The target is a low-complexity protein from Leptolyngbya sp. 'hensonii', possibly just one domain of it.

Target sequence: MKLKLLVGTTLLSFLWAMAPAQAENPANLKLLLTTNQCIWCYLGDARLSGASLPGAVVAGSSFENADLSNANLSNTNMIGTDLRGANLEGANLEGANLAGADTEGANFKNANLKGARMPDGRIHP

Starting binder: LKELFKKAIKKLLFKFKNKEEFQKELKKIAKEFKKRGVKPSELFHEMRKEFRKYKDELSPEEYEEYQERFREFFTENYEEIMKNE

Computed backbone of the complex, before any changes:
Amino acid sequence: MKLKLLVGTTLLSFLWAMAPAQAENPANLKLLLTTNQCIWCYLGDARLSGASLPGAVVAGSSFENADLSNANLSNTNMIGTDLRGANLEGANLEGANLAGADTEGANFKNANLKGARMPDGRIHP
Amino acid sequence: LKELFKKAIKKLLFKFKNKEEFQKELKKIAKEFKKRGVKPSELFHEMRKEFRKYKDELSPEEYEEYQERFREFFTENYEEIMKNE
Repeated sequence: MKLKLLVGTTLLSFLWAMAPAQAENPANLKLLLTTNQCIWCYLGDARLSGASLPGAVVAGSSFENADLSNANLSNTNMIGTDLRGANLEGANLEGANLAGADTEGANFKNANLKGARMPDGRIHP
Repeated sequence: LKELFKKAIKKLLFKFKNKEEFQKELKKIAKEFKKRGVKPSELFHEMRKEFRKYKDELSPEEYEEYQERFREFFTENYEEIMKNE
């Protein structure tokens, strides 16, 4: 079985048939979910609600309009990310590094930001 | 310093057609910004912000090609970029 090709082509077809249409990049999603690393990746519109991504390295990546609600993003490296319009409601961002992130229109309601480095570089209490 | 990021992106997108030369030039640019005291968070933020401005100027295929070149560079050079942290 050609698992990589299934993710890139066949799995896309299955996701399309079983879920609402999405503009997300399935190769980058697979990379992130399997390696916990996706530096400078396009992940706009990604459906990552409830995803477990502790310690992920996503520096410079775009999560524009992504659904990251209730995701575990504790201790992630999110420096210089594009989070414009992202839904981070209820996400665990404890200890995450958000320095240089663009958070315009992002929803942080009920997010755990304890010890996170905020976009301006300050540590959230 | 923002003018330098603008010039850097413009040079990368319009003067280097092959991937090898693009990667070599981007490495020089990253080293120069590091020398000027640019932190990794600022490097990622400003490069992404300037590159995004070309999304409508480039074809989708061209934009994706350059997006992949940046991704490969930053992935391969991540440790060196972060070293001064």

Every structure and outcome here is computed, and none has been confirmed by experiment.

In the starting binder, our first template, His45 hydrogen-bonds to target Gly100, Arg52 forms a salt bridge with target Asp82, and Phe70 and Arg71 lie against target Trp40. Does putting threonine in place of His45, glutamine in place of Arg52, isoleucine in place of Phe70 and methionine in place of Arg71 reduce affinity? Yes, predicted affinity falls sharply. No reliable complex emerges, so the cause is uncertain.

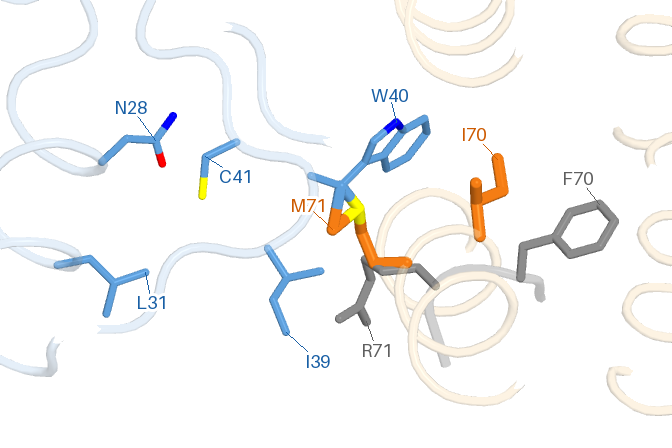
Methionine in place of Arg71 and isoleucine in place of Phe70 near target Ile39, Trp40 and Cys41, with old side chains gray, new ones orange and target residues blue. Each close-up shows one of several predicted models, with close polar atoms joined by dashes; only those that persist from model to model count as bonds in the text.

Binder Ser41 touches target Ile79 and Ala99, Phe51 has no steady partner, Gln67 hydrogen-bonds to target Trp40, and Phe70 rests against it. Would a variant with aspartate, leucine, isoleucine and tyrosine in their respective places be a stronger or weaker candidate? Much weaker, by prediction. Leu51 reaches target Trp40, but Ile67 cannot make glutamine's hydrogen bonds, and Asp41 sets a charge against nonpolar side chains. Either could be costly.

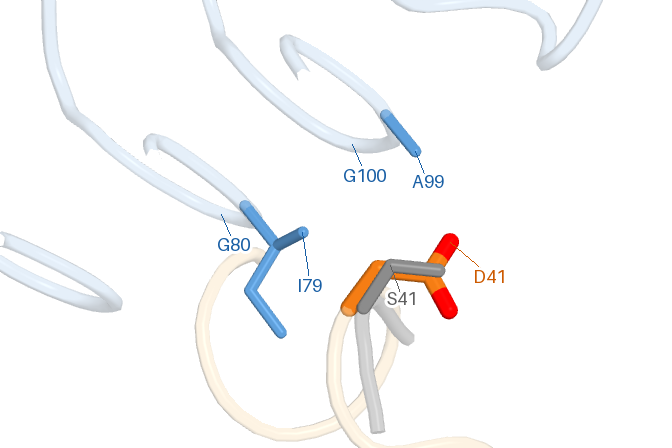
Aspartate in place of Ser41, near target Ile79 and Ala99.

Binder Arg48 pairs with target Asp82 and bonds to the backbone of target Gly80 and Thr81, while Tyr78 covers target Ile39 and Val57 and bonds to Asn77. With glutamate in place of Arg48 and phenylalanine in place of Tyr78, would binding suffer? Yes, badly, in the model. Glu48 keeps only target Trp40, and Phe78 loses steady contact. Glutamate probably suits this site poorly, since it cannot donate hydrogen bonds to backbone carbonyls and would repel the aspartate.

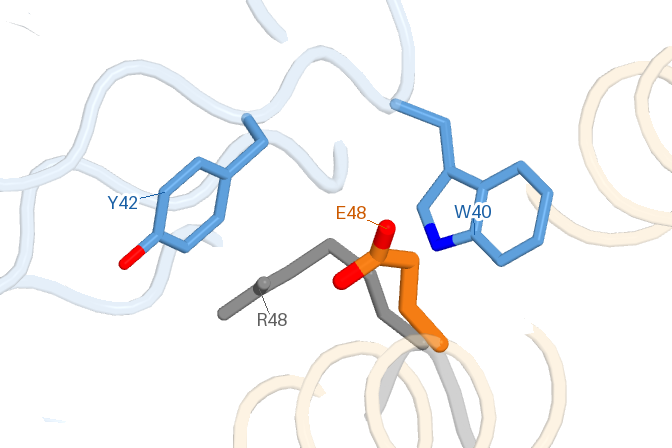
Glutamate in place of Arg48 near target Trp40 and Tyr42, with the old binder laid onto the new pose.

Binder Phe44 sits among target Ile39, Trp40, Ala59, Gly60 and Ile79, while Glu64 has no lasting contact. Would leucine in place of Phe44 and methionine in place of Glu64 tighten or loosen the grip? Tighten it, the prediction says, and this variant becomes the template. Leu44 keeps most of that packing and adds a backbone hydrogen bond to target Trp40, whereas Met64 only grazes target Asn25. The smaller leucine may let the helix settle closer, though the two mutations are not tested separately.

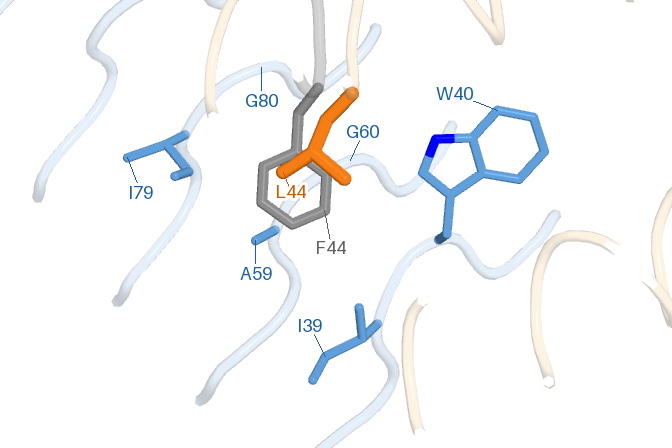
Leucine in place of Phe44, among target Trp40, Ala59, Gly60 and Ile79.

Binder Arg71 and Phe74 press on target Trp40, Met47 brushes it, and Thr75 brushes target Gln37 and Ile39. Will phenylalanine in place of Met47, asparagine in place of Arg71, aspartate in place of Phe74 and valine in place of Thr75 let the binder engage more strongly? No, far less strongly, it is predicted. The binder finds no dependable position, perhaps because short polar side chains cover the tryptophan poorly.

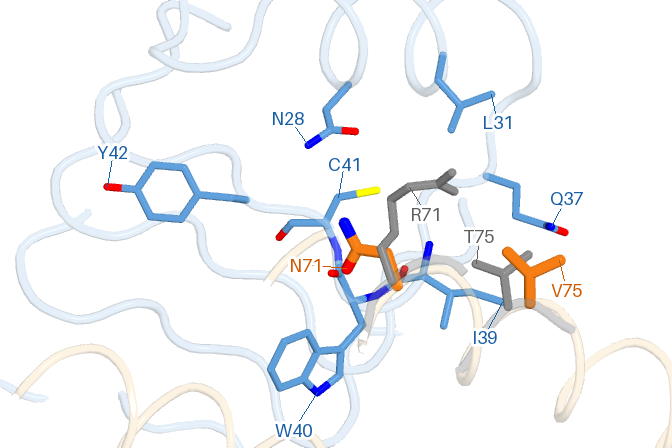
Asparagine in place of Arg71 and valine in place of Thr75, laid onto the template's pose near target Gln37, Ile39 and Trp40.

Binder Arg52 pairs with target Asp82, close to the like-charged Arg84, and Phe74 meets target Trp40. If valine in place of Arg52 and leucine in place of Phe74 were the only differences, would binding remain the same? No, computed binding drops steeply. Leu74 still touches the tryptophan, but Val52 reaches nothing and Leu44 loses its backbone bond. The missing salt bridge may contribute.

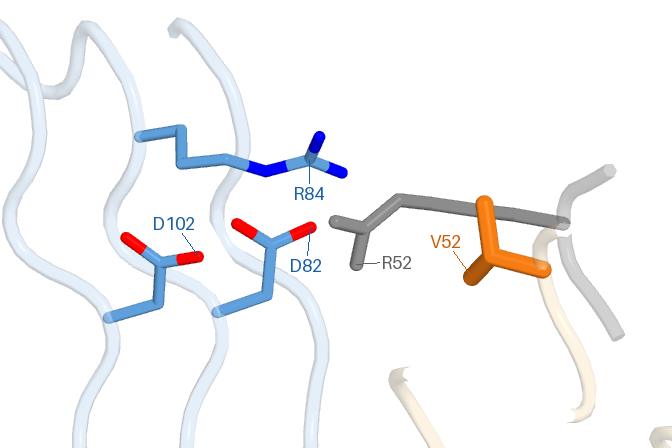
Valine in place of Arg52, near target Asp82 and Arg84.

Binder Pro40 skims target Ile79, Met64 skims target Asn25, Arg52 pairs with target Asp82, and Tyr78 bonds to target Asn77. Does putting alanine in place of Pro40, glutamate in place of Arg52, arginine in place of Met64 and phenylalanine in place of Tyr78 reduce affinity? No, predicted affinity increases, and this variant is the new template. Glu52, although near target Asp82, forms a salt bridge with target Arg84 and a hydrogen bond to target Tyr42. Phe78 keeps the tyrosine's packing on target Ile39, Val57 and Ala59, so the hydroxyl seems dispensable here. Ala40 and Arg64 stay marginal. The new polar links plausibly help, but no mutation can claim sole credit.

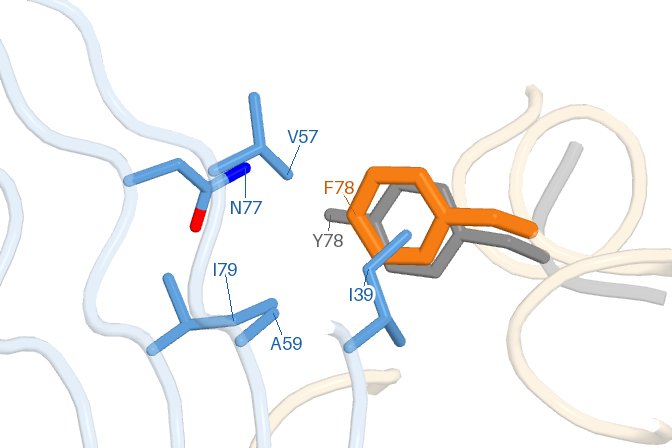
Phenylalanine in place of Tyr78, beside target Ile39, Val57, Ala59 and Asn77.

Binder Ser41 and Met82 touch target Ile79, Arg71 touches target Cys41, and Phe74 touches target Trp40. Would a variant with glycine in place of Ser41, isoleucine in place of Arg71, glycine in place of Phe74 and serine in place of Met82 be stronger or weaker? Far weaker, by prediction, with no trustworthy binding mode. The smaller residues offer less packing surface, and glycines may also destabilize the helices.

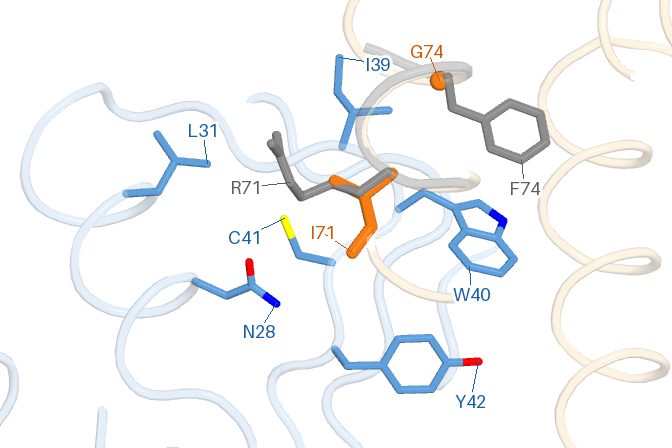
Isoleucine in place of Arg71 and glycine in place of Phe74, laid onto the template's pose near target Trp40 and Cys41.

Binder Arg48 now bonds to the backbone of target Gly60 and Gly80, Arg64 grazes target Glu24 and Asn25, and Phe70 and Phe74 contact target Trp40. With isoleucine in place of Arg48, lysine in place of Arg64, alanine in place of Phe70 and tyrosine in place of Phe74, would binding suffer? Yes, modelled binding suffers greatly, and the binder's placement becomes uncertain. Isoleucine cannot supply arginine's hydrogen bonds, and alanine likely leaves a gap beside the tryptophan.

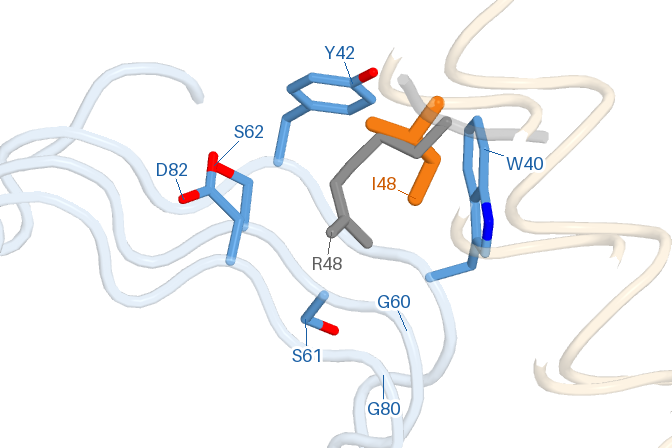
Isoleucine in place of Arg48, laid onto the template's pose near target Trp40, Gly60, Gly80 and Asp82.

Binder Leu44 and Phe78 cover nonpolar target residues, including Ile79 and Val57 respectively, Glu52 links target Tyr42 and Arg84, and Arg64 is peripheral. Would methionine in place of Leu44, methionine in place of Glu52, alanine in place of Arg64 and leucine in place of Phe78 tighten or loosen the grip? Loosen it considerably, in the model. Met44 misses target Ile79, Leu78 misses target Val57, and Met52 and Ala64 make no steady contact. These losses probably add up.

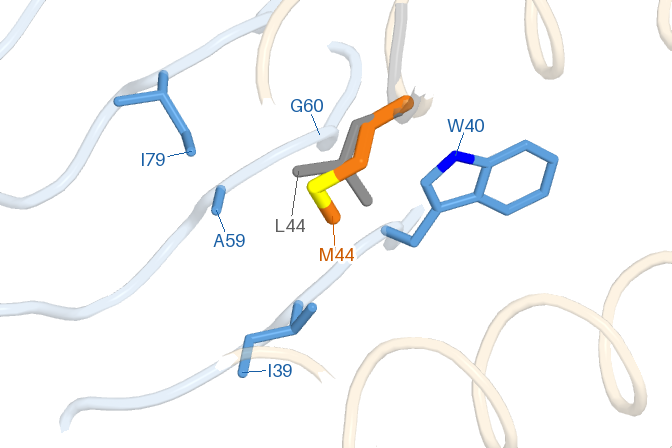
Methionine in place of Leu44, near target Trp40, Ala59, Gly60 and Ile79.

Binder Arg48 and Glu52 both meet target Tyr42, Arg71 meets target Cys41, and Phe74 meets target Trp40. Will leucine in place of Arg48, aspartate in place of Glu52, leucine in place of Arg71 and tyrosine in place of Phe74 strengthen engagement? No, it is predicted to be much weaker. No credible complex is found, though leucine's inability to make Arg48's hydrogen bonds is a plausible cause.

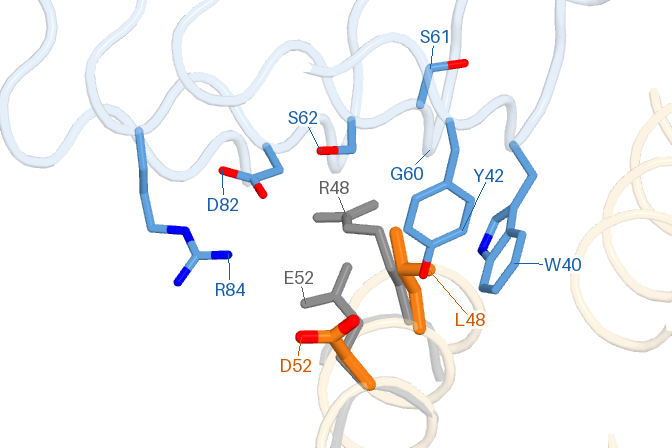
Leucine in place of Arg48 and aspartate in place of Glu52, laid onto the template's pose near target Tyr42, Asp82 and Arg84.

Binder Phe51 rests on target Tyr42, which Tyr63 just brushes. If tyrosine in place of Phe51 and threonine in place of Tyr63 were the only differences, would binding remain the same? No, it is expected to decrease sharply. Tyr51 makes only glancing contact, Thr63 has no steady partner, and Glu52 loses its bond to target Tyr42. Small changes here may unsettle the whole cluster around that ring.

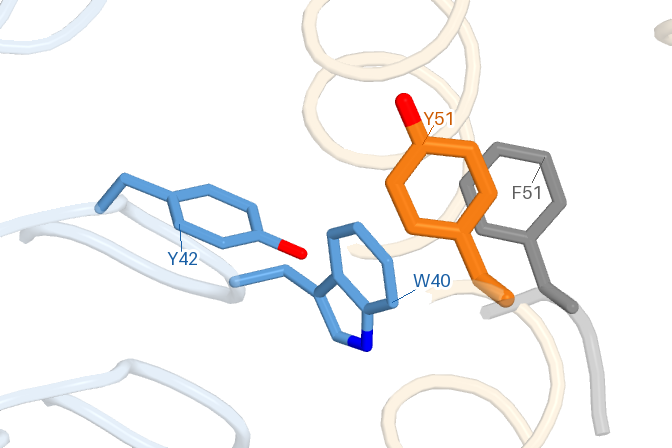
Tyrosine in place of Phe51, near target Trp40 and Tyr42.

Binder Glu52 bonds to target Tyr42 and Arg84, and Met82 leans on target Ile79. Does putting leucine in place of Glu52 and histidine in place of Met82 reduce affinity? Yes, computed affinity decreases greatly. His82 retains its contact, but Leu52 merely grazes target Arg84, which suggests that the glutamate's polar links matter.

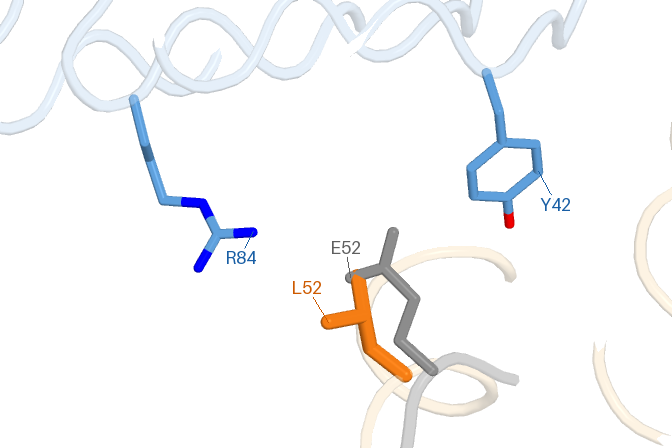
Leucine in place of Glu52, near target Tyr42 and Arg84.

Binder Ala40 lightly touches target Ile79, and Phe78 spans target Ile39, Val57 and Ala59. Would a variant with leucine in place of Ala40 and alanine in place of Phe78 be stronger or weaker? Much weaker, the model suggests. Neither new residue holds a contact, and Arg48 loses several. Alanine is probably too short to cover the nonpolar patch.

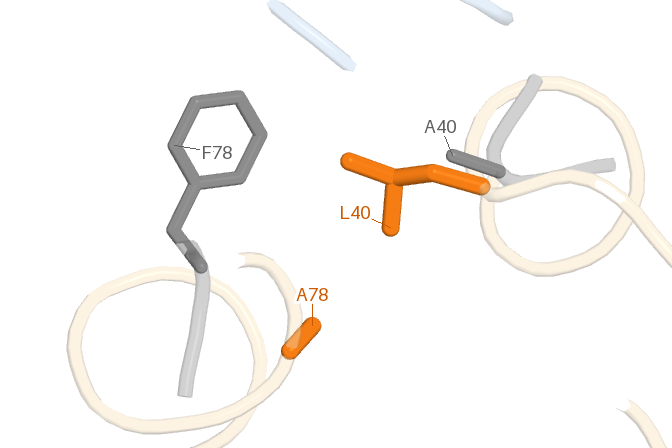
Alanine in place of Phe78 and leucine in place of Ala40, with the old binder laid onto the new pose and no target residue close enough to draw.

Binder Phe51 and Gln67 both lie against target Tyr42. With glutamate in place of Phe51 and asparagine in place of Gln67, would binding suffer? Yes, severely, by prediction. Both positions let go of that tyrosine, as does Arg48, and Glu52 loses its bond to it. The ring seems to need close packing around it.

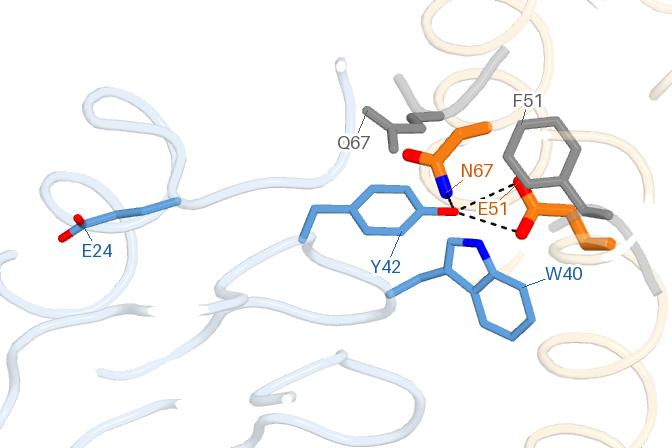
Asparagine in place of Gln67 and glutamate in place of Phe51, near target Trp40 and Tyr42.

Binder His45 touches target Gly80 and Asp102, Glu52 links target Tyr42 and Arg84, Arg64 skims target Glu24, and Phe70 meets target Trp40. Would tryptophan in place of His45, asparagine in place of Glu52, lysine in place of Arg64 and methionine in place of Phe70 tighten or loosen the grip? Loosen it greatly, it is predicted. Trp45 spreads onto target Asp82 and Arg84, and Met70 keeps its contact, but Asn52 loses its partners and Arg48's contacts shift. The added surface apparently cannot make up for this.

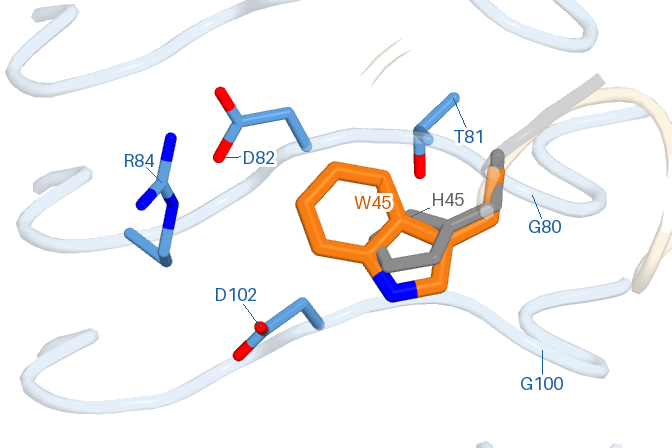
Tryptophan in place of His45, near target Gly80, Asp82, Arg84 and Asp102.

The best design overall has alanine in place of Pro40, leucine in place of Phe44, glutamate in place of Arg52, arginine in place of Glu64 and phenylalanine in place of Tyr78. It is predicted to bind better than the starting binder, with a confidently modelled interface.

Final binder: LKELFKKAIKKLLFKFKNKEEFQKELKKIAKEFKKRGVKASELLHEMRKEFEKYKDELSPEEYREYQERFREFFTENFEEIMKNE

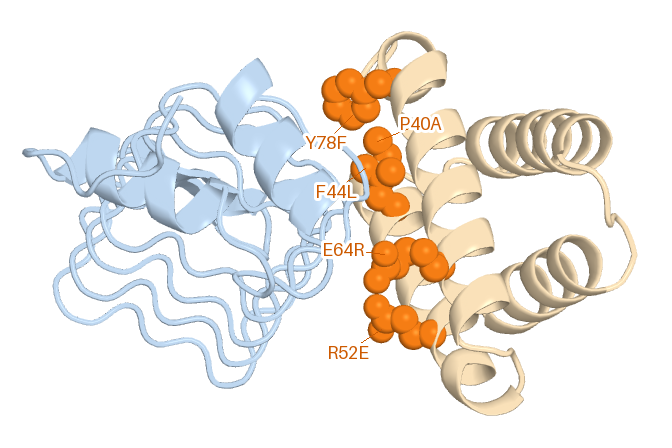
The final complex, with the target pale blue, the binder pale orange and side chains that differ from the start as orange spheres.

Every variant carries several mutations, so lessons about single positions are inferences. The predictions favor hydrophobic cover for target Trp40 from binder Leu44, Phe70 and Phe74, with Arg71 beside target Cys41. They also favor a phenylalanine at binder position 78 over target Ile39, Val57 and Ala59, and Phe51 and Gln67 against target Tyr42. For polar contacts, they favor binder Arg48 bonding to the target backbone and Glu52 reaching target Tyr42 and Arg84. They argue against replacing Arg48, stripping the charge from position 52, or putting small or acidic side chains where the binder's phenylalanines meet the target.